Sequence changes in a minibinder against a NifU-like domain protein

The target is a NifU-like domain protein from Pseudonocardiaceae.

Target sequence: MTIDHTALEGLRAGLEADDYSMEVTEAGDRLEIRISAGPDACADCLVPKDMMRSVLHSALGVPEEQIDINYPDETLEPGGR

Starting binder sequence: SKVMLKKIAEEILDNADKIPLGTPKRPNPIEVDGATVYVWLSKKGNIHVLVIADDEAFVEVRKAQ

Backbone model:
């Protein structure tokens, strides 16, 4: 899989402007996106995961079901509801 | 096309002081000539523009002054 770095750099620059970092890892057909909060990042400064997944699909052509996104405050929201 | 998406993003950013901006949780959606645009102002003072059309996307960010 070849990733278009131009589309990714725009997304990365936007995240970094809000003190988030993005780490992109290819695992076969899957794309793993890890978003980490910097010391000054605010918890409500990330768009919903569904929107982020849609952006990544449109920017990179990867099917949404093959995109795994890890937000830094994901563990703060209870699962099972 | 990327040329069209970039032009849309730059026009939105050039006029950001004249349009309503959303928030990260509720970006302001704008439909422009078959493209969906999301624009929002983060709490850090950055204006984000995301343009989506078909299987293309263009993302740009500009610091609000």
């Amino acid at each position: 899989m070849t990733i278009d770095h131009t589309a990714l750099e725009g997304l990365r620059a936007g995240l970094e402007a809000d003190d988030y970092s993005m780490e992109v890892t290819e695992a076969g057909d899957r794309l793993e996106i890890r978003i980490s909060a910097g010391p000054d990042a605010c918890a409500d400064c990330l768009v919903p995961k569904d929107m982020m997944r849609s952006v990544l699909h449109s920017a990179l052509g990867v099917p949404e079901e093959q995109i795994d996104i890890n937000y830094p405050d994901e563990t703060l929201e209870p699962g099972g509801r | 096309s990327k040329v069209m998406l970039k032009k849309i993003a730059e026009e939105i950013l050039d006029n950001a002081d004249k349009i309503p901006l959303g928030t990260p949780k509720r970006p302001n959606p704008i439909e422009v000539d078959g493209a969906t645009v999301y624009v929002w102002l983060s709490k850090k003072g950055n204006i984000h523009v995301l343009v989506i059309a078909d299987d293309e996307a263009f993302v740009e960010v500009r610091k609000a002054q």

All structures and binding effects described here, however plausible, are computed predictions rather than measurements.

1. W40E replaces binder Trp40, which rests against target Val47. Seemingly, the variant's predicted affinity is lower than that of the baseline, the best design so far (here the starting sequence). Glu40 only grazes Val47, and although binder Ile52 now meets target Val55, a charged side chain probably covers this nonpolar patch less well than an indole.

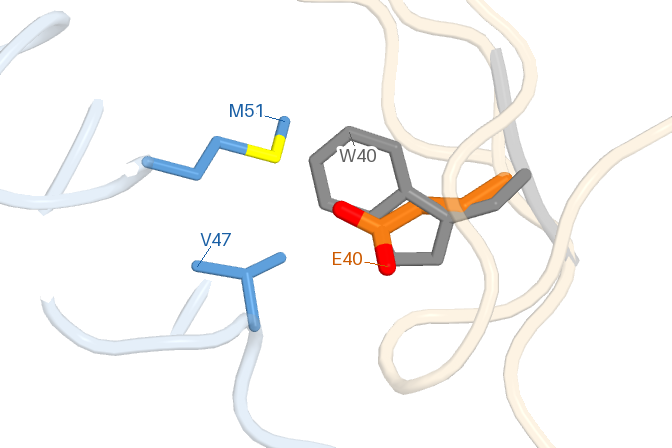
W40E beside target Val47 and Met51, with the old side chain gray, the new one orange and target residues blue. Dashes in these pictures mark polar contacts in a single prediction; some don't hold up in repeat predictions, and the text doesn't count them.

2. D55E/V59E changes binder Asp55, which brushes target Ser58, and Val59, which lies against target Gly10 and Leu11. Should the pair be adopted, the target is expected to be held far more weakly. No reliable complex emerges. A charge beside Leu11 is a plausible cause, but the changes are not separated.

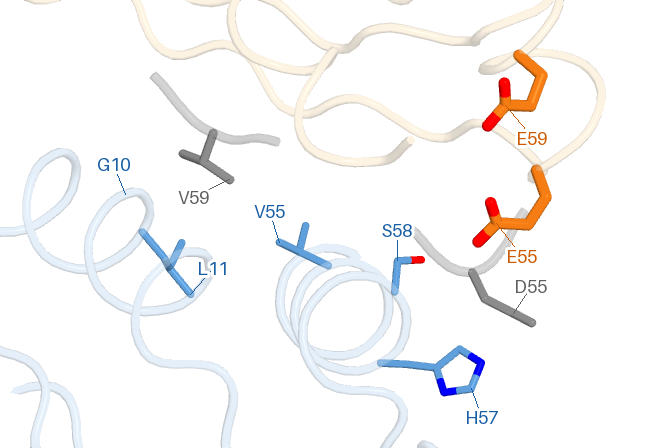
D55E/V59E overlaid on the baseline pose, near target Gly10, Leu11 and Ser58.

3. S42E alters Ser42 in binder strand 2, a hydrogen-bond partner of target Asp18. Compared with the baseline, it produces far looser predicted binding. The binder's placement becomes uncertain, plausibly because a carboxylate replaces a hydroxyl donor and repels Asp18.

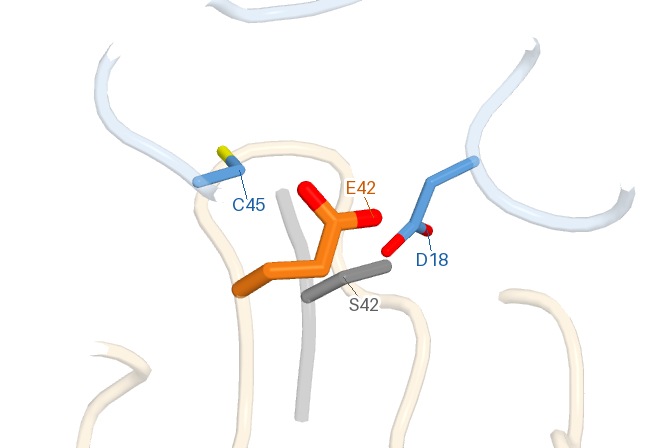
S42E with target Asp18 and Cys45.

4. D54K reverses the charge of binder Asp54, a loop residue without lasting target contact. Predicted affinity roughly matches the baseline, and the change is not kept. Lys54 skims target Ser58, and binder Glu56 gains a backbone hydrogen bond to that serine. Charge at this peripheral position appears to matter little.

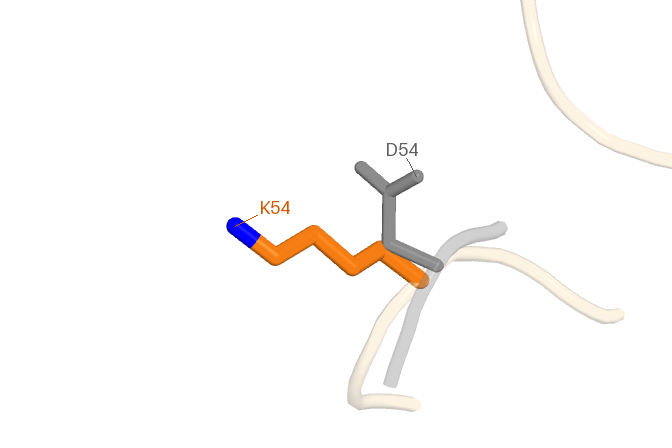
D54K, with no target residue close enough to be drawn.

5. K44R changes binder loop residue Lys44, which leans on target Asp18 and hydrogen-bonds to the backbone of target Asp40. The variant is predicted to be about on par with the baseline, so lysine stays. Arg44 makes the same contacts, suggesting that either long, basic side chain serves.

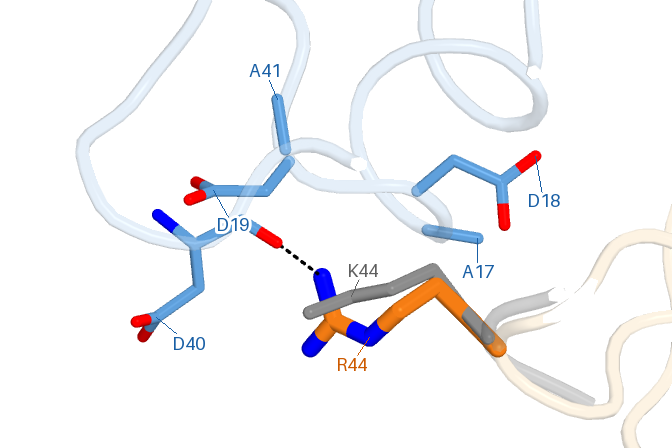
K44R with target Ala17, Asp18 and Asp40.

6. K44R/H48S/L50K combines that change with two in binder strand 3, where His48 touches target Gly14 and hydrogen-bonds to Asp18, and Leu50 meets target Val55. Computed affinity appears far lower than the baseline's, and no binding mode is well defined. Since K44R alone is neutral, the likelier causes are shortening residue 48, charging residue 50, or both.

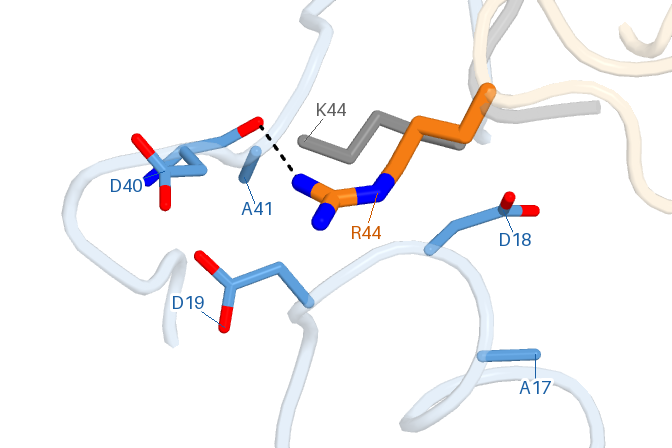
K44R within K44R/H48S/L50K, near target Asp18 and Asp40.

7. P29E/I52K/E56A changes binder Pro29, which has no persistent target contact, and Ile52 and Glu56, which both graze target Ser58. With these changes, the target is predicted to be held more tightly, and the variant becomes the baseline. Lys52 hydrogen-bonds to target Ser54 and lies along Val55 and Ser58, while the backbones of binder Ala53 and Ala56 bond to Ser58. Glu29 stays unengaged; binder Trp40 gains target Met51, while binder Asn46 and Ala57 lose packing against target Ala17 and Ser58, respectively. Closer engagement of the Ser58 helix may explain the gain, though no change is isolated.

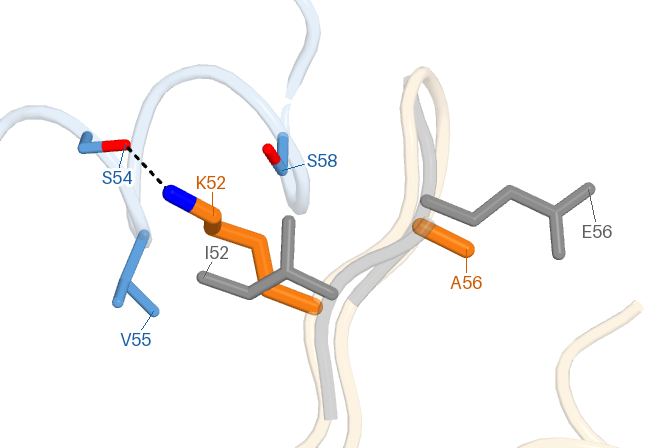
I52K and E56A with target Ser54, Val55 and Ser58.

8. L50K/D55K/A57I alters binder Leu50, Asp55 and Ala57, which touch target Val55, Ser58 (lightly) and Ala59, respectively. It produces far looser modelled binding than the baseline, with no dependable placement. Lys50 is shared with variant 6, which hints that charge is poorly tolerated against Val55.

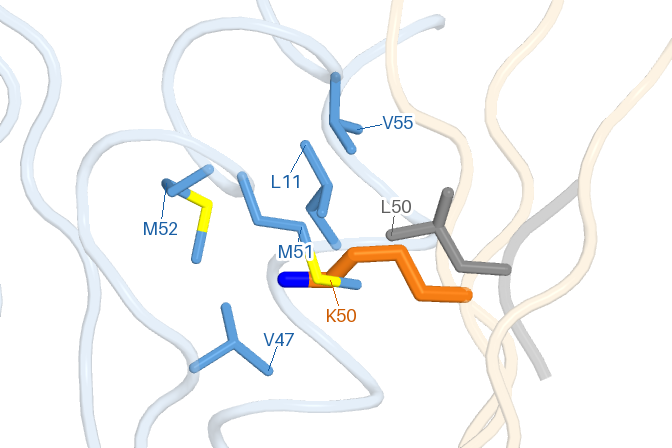
L50K overlaid on the baseline pose, near target Leu11, Met51 and Val55.

9. L50Y/A56Q/V61P changes binder Leu50, beside target Val55; Ala56, backbone-bonded to target Ser58; and Val61, against target Gly14 and Ala17. Predicted affinity decreases relative to the baseline. Tyr50 additionally reaches target Leu11, Gln56 keeps the backbone bond, and Pro61 shifts to target Ala13 and Gly14, while binder Ala53 loses its bond to Ser58. The bulky ring, or proline's poor fit in a strand, may disturb how the sheet sits.

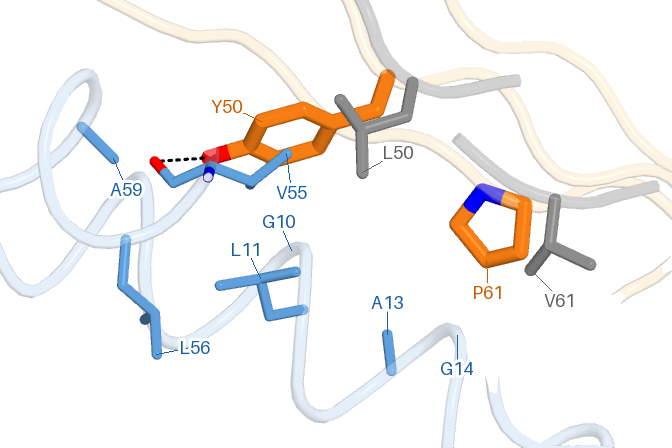
L50Y and V61P with target Leu11, Ala13, Gly14 and Val55.

10. P27N/S42D replaces binder Pro27, a loop contact for target Met51, and Ser42, the partner of target Asp18. By prediction, this is likely a far poorer binder than the baseline. Its contacts cannot be assigned, but repulsion between Asp42 and Asp18 would echo S42E; Asn27 may also contribute.

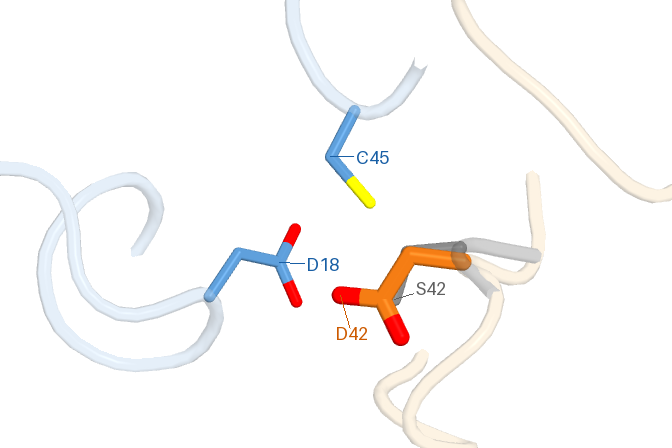
S42D overlaid on the baseline pose, with target Asp18 and Cys45.

11. S42P/K43R/V61Y again removes the binder's Ser42 hydroxyl, and changes Lys43, which touches target Cys42 and forms a salt bridge with Asp44, and Val61, beside target Gly14 and Ala17. Modelled affinity seems far lower than the baseline's, and the complex is unresolved. Proline cannot donate a hydrogen bond to target Asp18, and Tyr61 may crowd the helix.

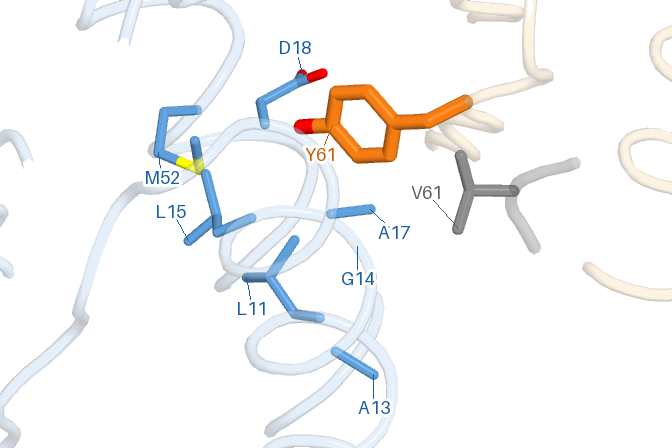
V61Y with target Gly14, Ala17 and Asp18.

12. S42Y exchanges the binder serine facing target Asp18 for a much larger hydroxyl-bearing residue. Were it adopted, the target would be expected to be held far more weakly. No settled arrangement is found. A hydroxyl alone seems insufficient; it probably needs to sit on a short side chain.

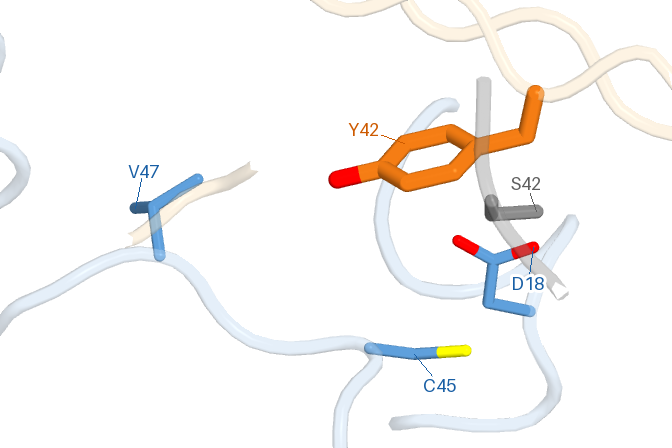
S42Y overlaid on the baseline pose, with target Asp18, Cys45 and Val47.

13. P27M/S42Y/H48N changes binder Pro27, against target Met51, and Ser42 and His48, both bonded to target Asp18. Compared with the baseline, it produces far looser predicted binding and no trustworthy structure of the complex. S42Y could account for this by itself, so the other changes cannot be judged.

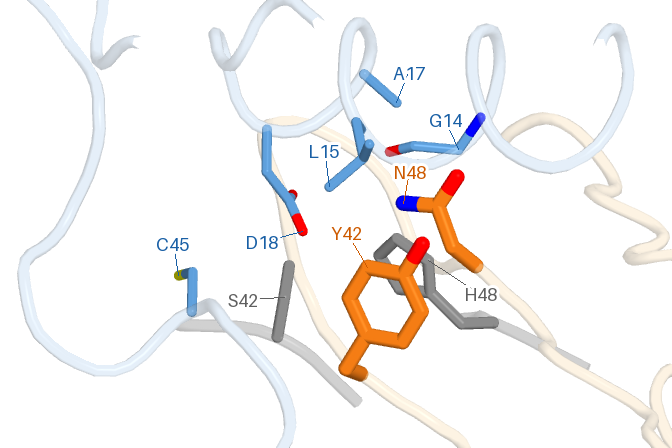
S42Y and H48N overlaid on the baseline pose, near target Gly14 and Asp18.

14. K52Q changes binder Lys52, which hydrogen-bonds to target Ser54 and lies along Val55 and Ser58. Predicted affinity increases relative to the baseline, and the change is carried forward. Gln52 retains those contacts and adds hydrogen bonds to the Ser54 backbone and to Ser58. An amide, able both to donate and to accept, probably suits these serines better than an amine.

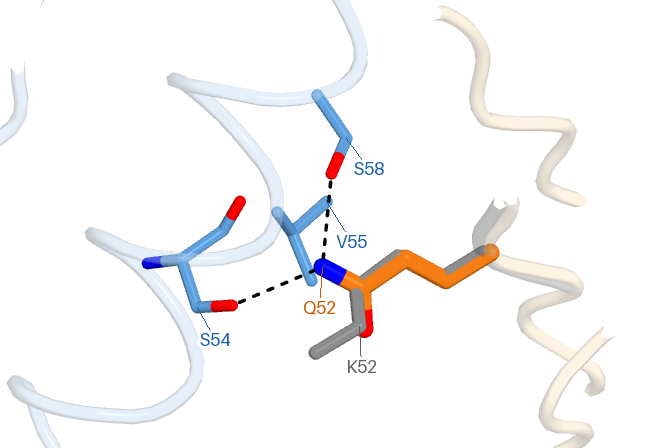
K52Q with target Ser54, Val55 and Ser58.

15. Y38F/Q52K removes the hydroxyl of binder Tyr38, which rests on target Met51, and reverts Gln52, the partner of target Ser54 and Ser58. The prediction is for a poorer binder than the baseline. Phe38 still meets Met51, whereas Lys52 lacks glutamine's extra bonds. The reversion could explain the loss without any effect of Y38F.

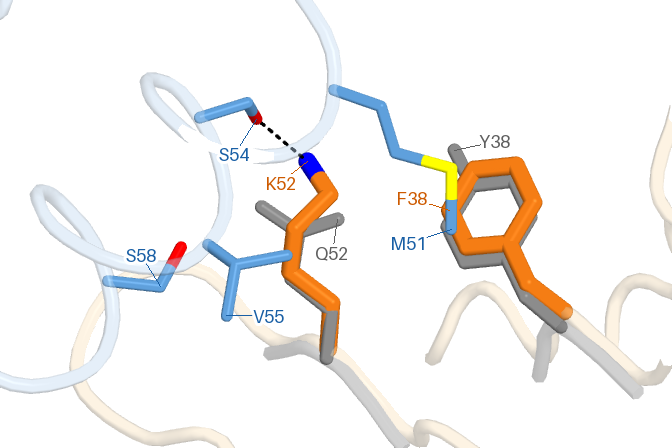
Y38F/Q52K with target Met51, Ser54, Val55 and Ser58.

16. L50I/V59T changes binder Leu50, against target Val55, and Val59, against target Gly10 and Leu11. Seemingly, predicted affinity is higher than the baseline's, and both changes are kept. Ile50 and Thr59 touch the same residues as before, so the contacts do not explain the gain. Both are β-branched and suit a strand, but neither is tested alone.

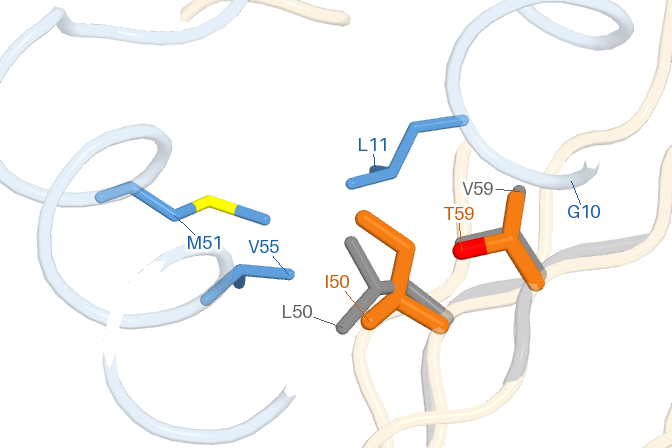
L50I/V59T with target Gly10, Leu11 and Val55.

17. P24V/Y38L/A57S alters binder Pro24, beside target Asp44 and Cys45, and Tyr38 and Ala57, on target Met51 and Ala59, respectively. Should these be adopted, the target is predicted to be held far more weakly. Val24 shifts to target Cys45, Leu46 and Val47, while Leu38 and Ser57 keep their partners. Binder Trp40 loses target Met51 and binder Lys44 loses target Cys42, suggesting a poorer fit around the target loop that cannot be traced to one change.

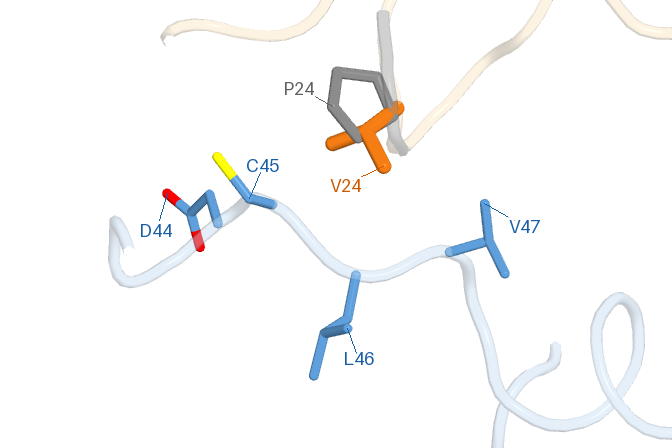
P24V with target Asp44, Cys45, Leu46 and Val47.

18. I50Y/Q52R enlarges binder Ile50, on target Val55, and Gln52, bonded to target Ser54 and Ser58. The pair produces far looser computed binding than the baseline. Tyr50 adds target Leu11, and Arg52 touches Ser54 and Val55 without hydrogen bonds. Binder Thr59 trades packing against target Gly10 for bonds to the Gly10 and Leu11 backbones, and binder Trp40 loses target Met51. Added bulk and the loss of glutamine's bonds probably outweigh the new contacts.

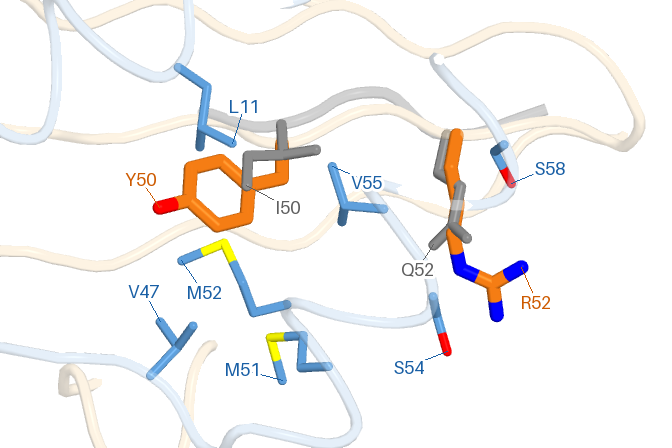
I50Y/Q52R with target Leu11, Ser54, Val55 and Ser58.

The best design overall is variant 16, which carries P29E/L50I/I52Q/E56A/V59T and is predicted to bind far better than the starting design, with a confidently modelled interface.

Final binder sequence: SKVMLKKIAEEILDNADKIPLGTPKRPNEIEVDGATVYVWLSKKGNIHVIVQADDAAFTEVRKAQ

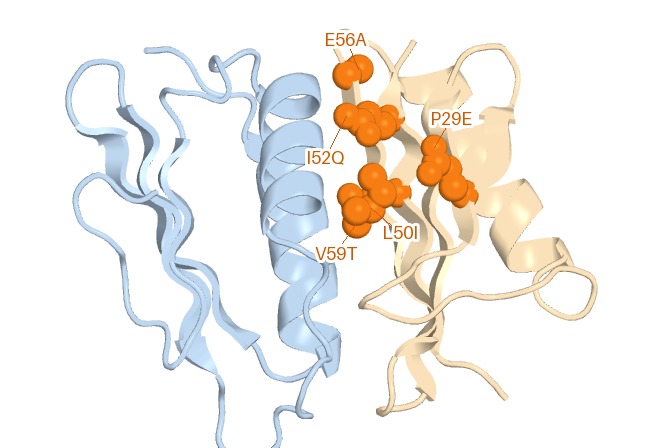
The final complex, with the target pale blue, the binder pale orange and side chains that differ from the start as orange spheres.

The predictions favor a binder that surrounds target Asp18 with hydrogen bonds from Ser42, Asn46 and His48, with lysine or arginine at position 44. At target Ser54 and Ser58, they favor glutamine at binder position 52, accompanied by backbone bonds from residues 53 and 56. Binder Pro24 lies against target Asp44 and Cys45, while binder Pro27, Tyr38 and Trp40 cover the nonpolar patch of target Val47 and Met51. Compact side chains at binder positions 50, 57, 59 and 61 fit against the target helices. The clearest things to avoid are an acidic or bulky residue at binder position 42 and glutamate in place of Trp40. Lysine or tyrosine at 50, glutamate at 59, and proline or tyrosine at 61 also appear disfavored, though only on the evidence of combined changes.